# Fitting a nanobody to a LuxR family regulator

How can one binder cover greasy side chains while also satisfying the charges and exposed backbone between them? That is the problem posed by this site on a LuxR family transcriptional regulator from Actinomycetes, where strands, helices and loops meet. All structures here are computed, and each verdict on binding is a prediction from the modelled interface, not a measurement.

Target: MSVVTTSITASSTAAARTGAGPASRSVRTGAAAGRRRTYTAHTSPDVTITAAEAEFAGQFGSSPGEICGRALCDLLQASPPVRLRHRFTDLSEGRTNWFTERVTGRDGNGRDFSAVMTATAVTGPAGPAGLVILLRPLGEAPVPRPCEPTLSELDARVLEGVAGGASTVQLAARVYLSRQGVEYRVGQLLRRFEAPNRPALVARAHAMGLFAPGQWPPQVLPDFIA

Starting nanobody: EVQLLESGGGEVQPGGSLRLSCAASGSTFGLLADSWYRQAPGKQREWVSTISRRGRTLYAESVKGRFTISRDNAKNTLYLQMSSLRAEDTAVYYCARLVRPPDLGGIPYMYWGQGTLVTVKP

Predicted structure:
């Protein structure tokens, strides 16, 4: 069974700093001036926010403490609105491992903003563990062609294993490294992709288009392997 | 904007061969990969094969040695040559194109065709 990394991914910056309201709220939305940023949140399996970056919450005029407990679909909509619920249902039922949608939200000044959202399922040792949400506000700045990462064969195999949910022990056996060697390689990948954890690493790799779409177990496209 | 149109589906006997085509229109700027998928009645869509921008190929285990993906860049057309067909190959076959369009901020996006039916009959 080919799994479906039906992969359209979001990885960007662009601060939506149009909300020049009270200085405290405007300052939070402007934190990444001049850089393309994706903003990260984590949710429970029922898509309730459990953690969020300050900049993620700031897009909605909120703080991480205020936004935890909110349903993501109350904050973001697709067109038509039911589409986003259908996408999350597909994720929860295992028909996809990830999706990307163009969404709208409302900032702290009541103004609409547009963004591309990537939602990626997180699978833990005991089964589904929730979602990672990447949010990239849309802007008009030209997008330079991103520097395409070139991975060694070994790093590609490690990334594929992480994306498929392999444990460190399973990866070590698969790639003929010690567990410490695998942890070192995962750590280097985390740094390279600016990801704070393994689920975020996987989400960012999808957002950069590194994986062959719709394939399970995930495979890195050969064009990205040295 | 990419549009994809599959053709070449039809009925074939077991052991037979069939060649699917997928005519693409629109820009190839930002192309990452082209793929074939299939969906049998009552089943989830499954990946069949991928050809990368540079022409490297990947195949699902169930079709290795029997199916060949190729692309004619001059005609902007993707092909799937299927041989040694079996009853379990019966499905609607879809082509898909993954691109990184500049107008979505460089975010990869997948375009899908409408599908073409392949039926392997006894």

Residues are numbered sequentially along each chain, not by an antibody scheme. Each design is made from, and compared with, the best one so far, called the template.

## S35H and T50A

Binder S35 in CDR1 only grazes target P213, and T50 in CDR2 only grazes target L221. What happens when they become histidine and alanine?

Predicted affinity falls sharply, and no reliable pose emerges. Histidine may crowd a tight space, but the two replacements cannot be separated.

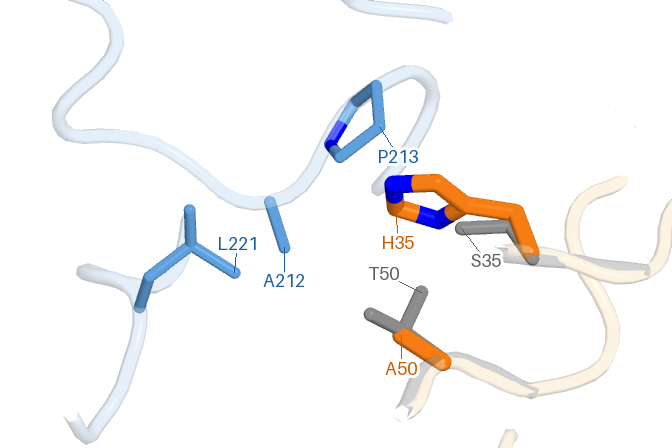
S35H and T50A laid onto the template's pose near target A212, P213 and L221, with old side chains gray, new ones orange and target residues blue. Only one of the repeated predictions is pictured each time, with dashes for its possible hydrogen bonds; the discussion ignores those that don't recur across predictions.

## G105L

Binder G105 in CDR3 hydrogen-bonds through its backbone to target R136. What does a leucine do here?

Predicted binding is stronger, and this design becomes the template. The pose shifts, and L105 rests against target V116, R136 and L138. Leucine probably buries nonpolar surface that glycine leaves uncovered.

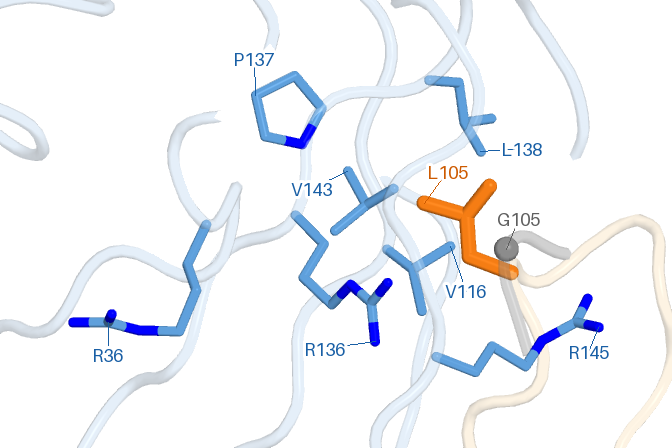
G105L beside target V116, R136 and L138.

## L104Q

Binder L104 in CDR3 lies against V116 on a target strand. How does glutamine, similar in size but polar, compare?

It underperforms badly in silico. In a shifted pose, Q104 merely brushes target R136, although binder R100 gains contact with target R145. An amide is likely a poor partner for valine's methyl groups.

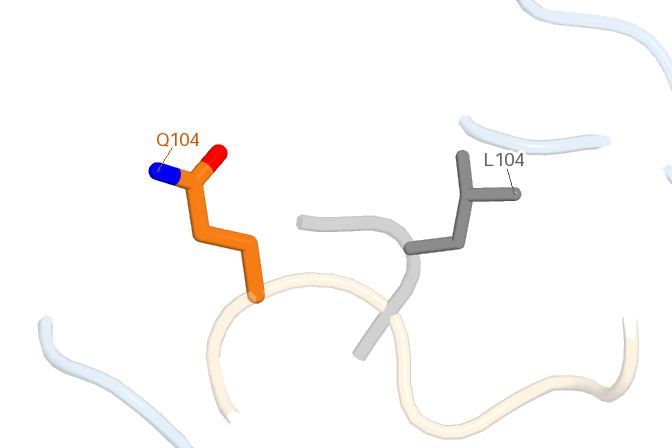
L104Q, with the old binder laid onto the new pose and no target residue near enough to draw.

## L58N and R100Y

Binder L58 in CDR2 touches target Q219 and P222, while R100 in CDR3 hydrogen-bonds to the backbone of target M208. What follows from asparagine and tyrosine?

The pair is predicted to be strongly deleterious, leaving no dependable pose. Lost leucine packing, lost arginine bonding or both could be responsible.

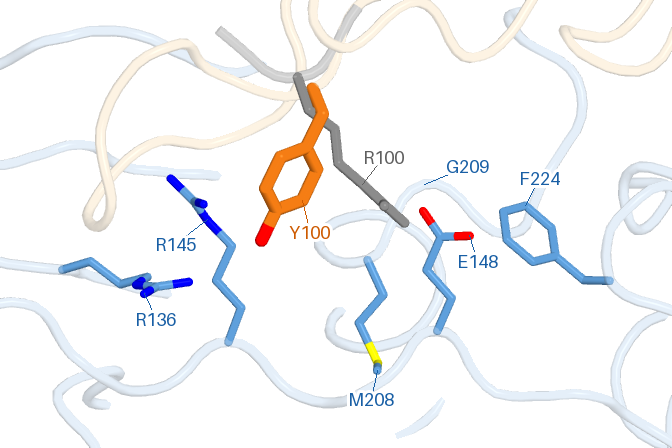
R100Y laid onto the template's pose near target E148, M208 and G209.

## L105Y and I107Q

In CDR3, binder L105 and I107 both contact target V116 and R136, and L105 also reaches L138. How do tyrosine and glutamine fare?

Predicted binding is much weaker. The pose shifts, with Y105 meeting target R136, L138 and V143 and bonding to R136 through its backbone. Q107 touches target V116 and hydrogen-bonds to T118. These new bonds may not repay the cost of stripping water from polar groups.

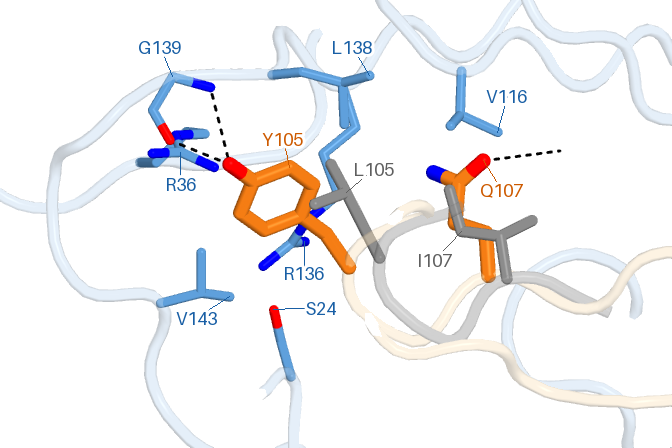
L105Y and I107Q among target V116, R136, L138 and V143.

## A33M and P108Q

Binder A33 in CDR1 sits against target L221. P108 in CDR3 covers target A207, M208 and G209, and its backbone bonds to target T100. What do the longer methionine and glutamine bring?

They bring a steep fall in predicted affinity, with no trustworthy pose. Either side chain might overfill a close fit.

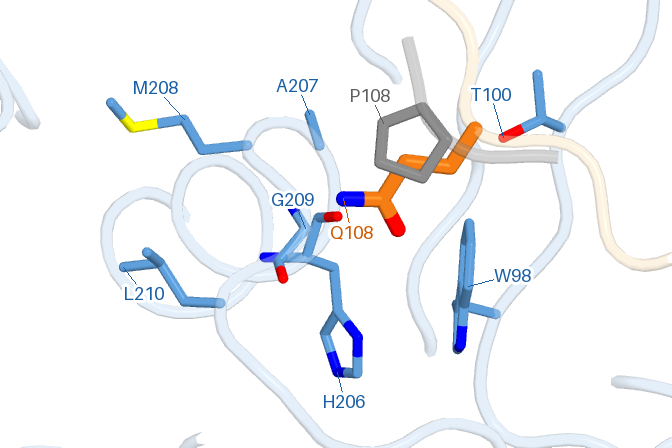
P108Q laid onto the template's pose near target T100, A207, M208 and G209.

## L98Y, P108A and M110L

In CDR3, binder L98 touches target W98 and P213, P108 lies over target A207 to G209, and M110 meets target P213. What if they become tyrosine, alanine and leucine?

The design underperforms in silico. In a shifted pose, Y98 adds target G209, A108 bonds backbone to backbone with target A207, and L110 keeps P213. Despite gains elsewhere, the bond to target T100 disappears and binder L105 leaves target L138, so the loop may be less well seated.

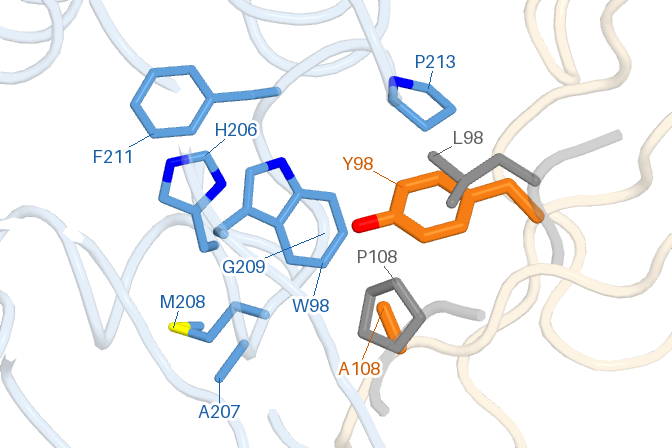
P108A and L98Y near target W98, A207, G209 and P213.

## Y109M

Binder Y109 in CDR3 leans on target T100. What is the effect of exchanging its ring for a flexible methionine?

The replacement is predicted to be highly deleterious. M109 contacts target T6 instead, and binder Q44 picks up target R95. The tyrosine's ring, hydroxyl or both probably help position the loop.

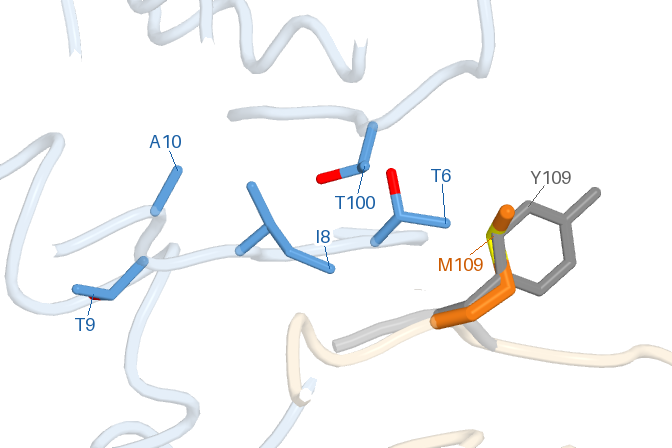
Y109M near target T6, I8 and T100.

## P108A

Binder P108 covers target A207 to G209 and bonds through its backbone to target T100. What does alanine do on its own?

It is predicted to be neutral, and the template stays. The pose shifts, and A108 keeps the T100 bond while adding a backbone bond to target A207. Alanine has the backbone NH that proline lacks, which may offset the lost ring packing.

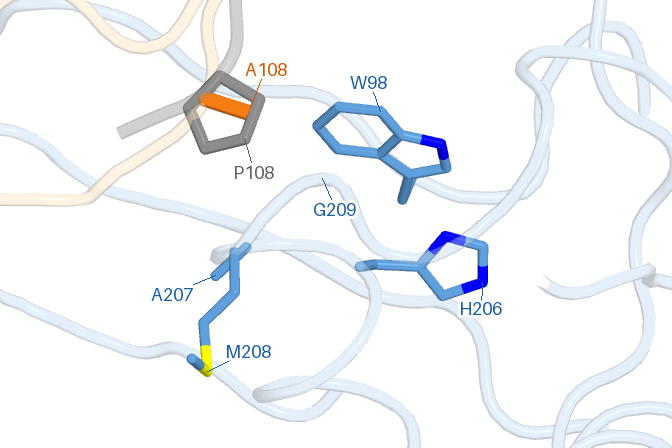
P108A beside target W98, A207, M208 and G209.

## D103F and Y109F

Binder D103 in CDR3 skims target R102 and L138, and Y109 rests on target T100. How does phenylalanine serve at both positions?

Predicted affinity drops steeply, and the model settles on no convincing pose. Removing the aspartate's charge or the tyrosine's hydroxyl could matter, as could the added bulk at 103.

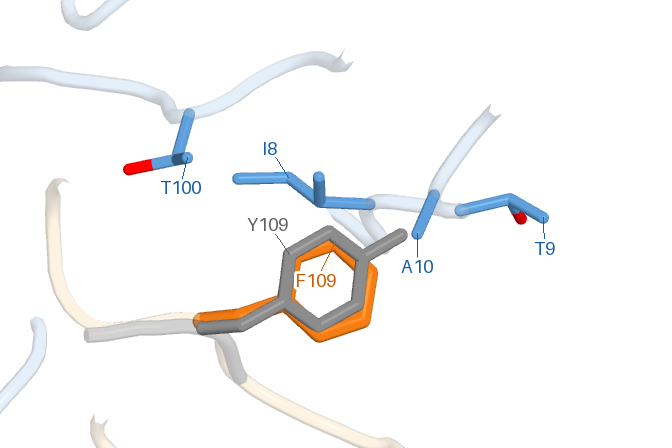
Y109F laid onto the template's pose near target I8, T9, A10 and T100.

## D103E and L105G

Binder D103 is at the fringe of target R102 and L138, whereas L105 sits against target V116, R136 and L138. What comes of glutamate and a return to glycine?

Much weaker predicted binding results. E103 remains peripheral, and G105 makes only glancing contact with target R136, L138 and V143. Losing leucine is the likelier cause, given the earlier G105L result, though glutamate may contribute.

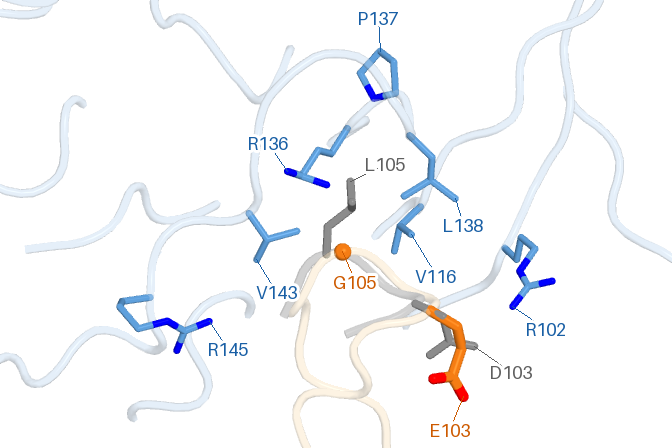
L105G and D103E near target R102, V116, R136 and L138.

## R54K and I107F

Binder R54 in CDR2 touches target D223 and bonds to it through the backbone, while I107 contacts target V116 and R136. How do lysine and phenylalanine compare?

The design outperforms in silico, and both replacements enter the template. K54 keeps arginine's contacts. F107 retains target V116 and R136 and extends to T100, M117, T118, L134 and A207. The ring's broad coverage of the strands plausibly explains the gain, although neither replacement is tested alone.

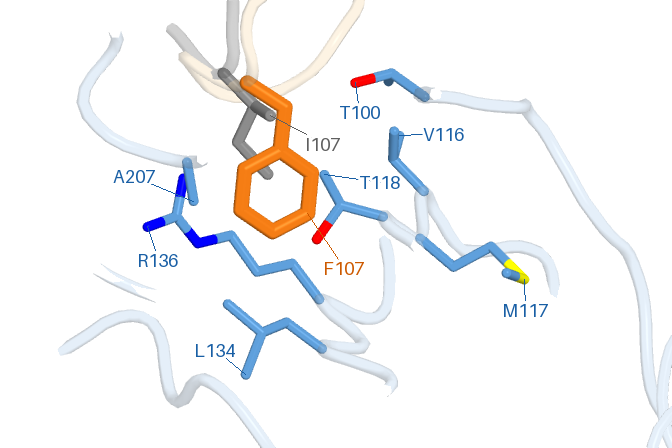
I107F against target T100, V116, T118, L134, R136 and A207.

## S52T, P101R and P108A

Binder S52 in CDR2 hydrogen-bonds to target D223, and P101 in CDR3 has no lasting partner. P108 now touches target W98, A207 and G209 and still bonds to T100. What do threonine, arginine and alanine change?

Predicted affinity holds about level, so the template is retained. T52 keeps the D223 bond, R101 stays unengaged, and A108 adds its backbone bond to A207. Binder R100 gains a salt bridge to target E148, but L32 loses target F224, and such gains and losses may cancel.

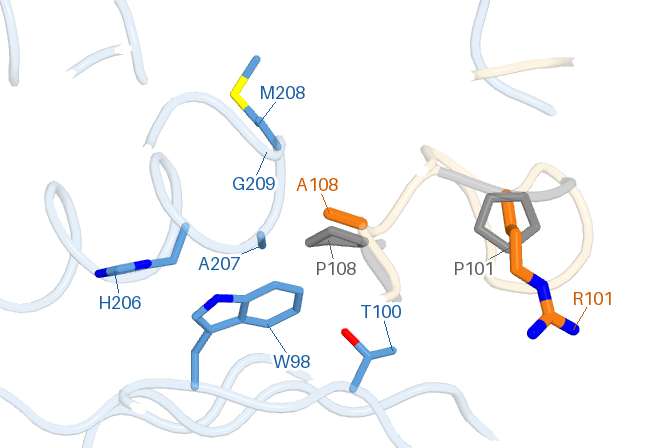
P108A and P101R, with target W98, T100, A207 and G209.

## L104V

Binder L104 now contacts target T100, R102 and V116. How does valine, also nonpolar but one carbon smaller, perform?

Predicted binding is far weaker. V104 scarcely reaches target L138, and neighbouring L105 loses target R36 and L138. Together with L104Q, this suggests that the position needs both reach and nonpolar character.

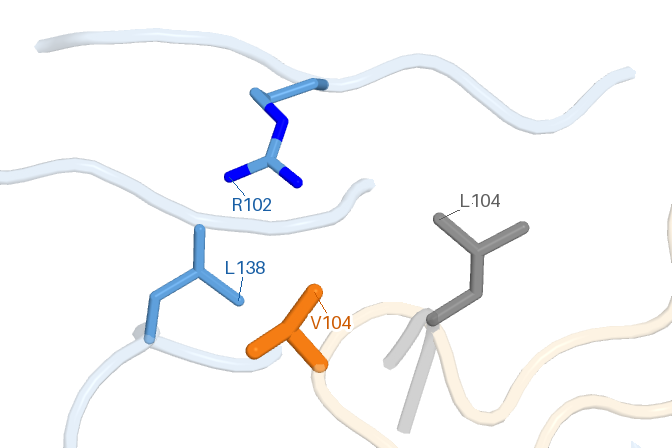
L104V near target R102 and L138, with the old binder laid onto the new pose.

## S52K, R100E and P108S

Binder S52 bonds to target D223, R100 lies against target M208, and P108 meets target W98, A207 and G209. What happens with lysine, glutamate and serine?

This combination is predicted to be severely deleterious, and no credible pose remains. Placing a negative charge near target E148 is one possible cause, but the other replacements cannot be excluded.

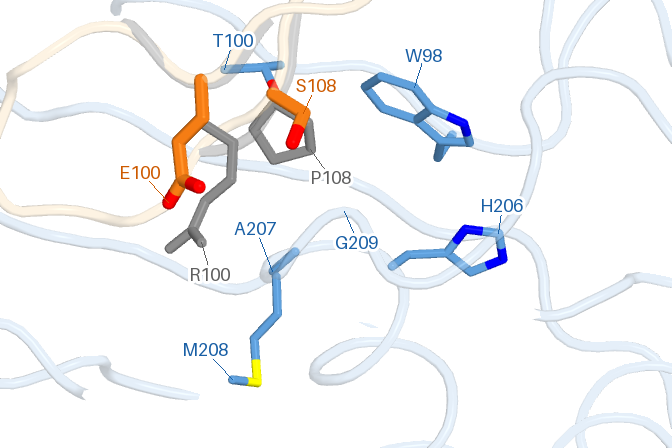
P108S and R100E laid onto the template's pose near target W98, A207 and M208.

## S52T and M110V

Binder S52 bonds to target D223, and M110 rests on target P213. What results from two beta-branched residues, threonine and valine?

The design underperforms by a wide margin in silico. The pose shifts, neither new residue holds a steady contact, and binder Y37 and R56 lose bonds to the backbone of target G214 and P222. S52T is tolerated in an earlier combination, so context may matter, but the contacts do not explain the shift.

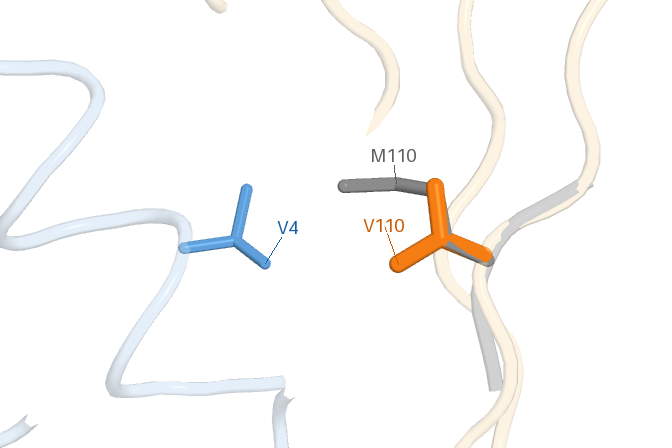
M110V near target V4, with the old binder laid onto the new pose.

## P101R, P108A and M110V

Binder P101 has no steady partner, P108 touches target W98, A207 and G209, and M110 contacts target P213. How do arginine, alanine and valine behave together?

Predicted affinity rises, and all three are carried forward. R101 remains unengaged, A108 bonds through its backbone to target T100 and A207, and V110 touches both W98 and P213 of the target. Binder R100 gains the salt bridge to target E148. Valine may fit only when the surrounding loop adjusts, which would reconcile its two results, but no single replacement can take the credit.

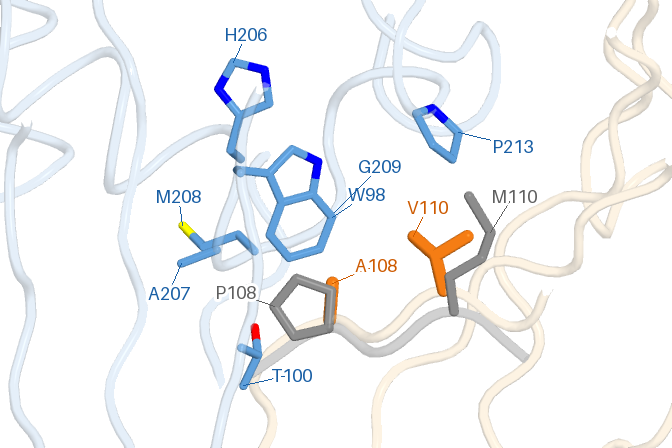
P108A and M110V near target W98, T100, A207 and P213.

## What this target wants

The last design is the best overall, with far stronger predicted binding than the start and a confidently modelled interface. It carries R54K, P101R, G105L, I107F, P108A and M110V.

Final nanobody: EVQLLESGGGEVQPGGSLRLSCAASGSTFGLLADSWYRQAPGKQREWVSTISRKGRTLYAESVKGRFTISRDNAKNTLYLQMSSLRAEDTAVYYCARLVRRPDLLGFAYVYWGQGTLVTVKP

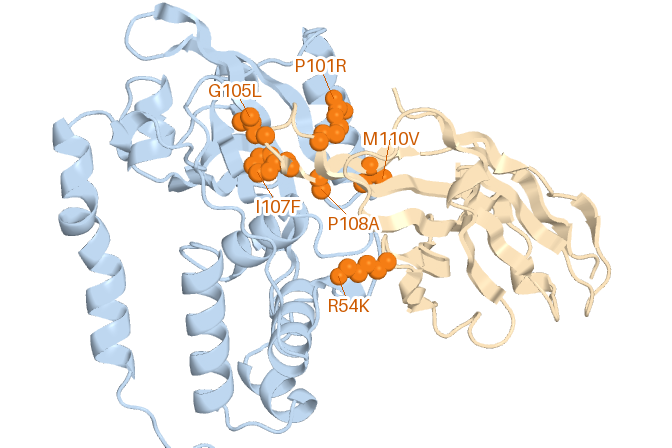
The whole final complex, with the target pale blue, the binder pale orange and side chains that differ from the start as orange spheres.

The predictions favor a nonpolar CDR3 face over the target strands around V116 and R136, with leucines at binder 104 and 105 and phenylalanine at 107. Binder 108 accepts proline or alanine, whose backbone can bond to target T100 and A207. Binder L98 and V110 cover target W98 and P213, although valine is favored only alongside R101 and A108.

Polar contacts surround this face. Binder R100 pairs with target E148, Y109 bonds to target R87, and S52 and the nearby CDR2 backbone hold target D223. Binder A33, Y37, W47 and L58 line the target stretch from P213 to P222.

The predictions disfavor shortening L104 or making it polar, returning 105 to glycine, and putting methionine at 109. Less certainly, because the evidence comes from combinations, they also disfavor glutamine at 107, loss of R100, and bulkier side chains at binder 33, 35 and 108.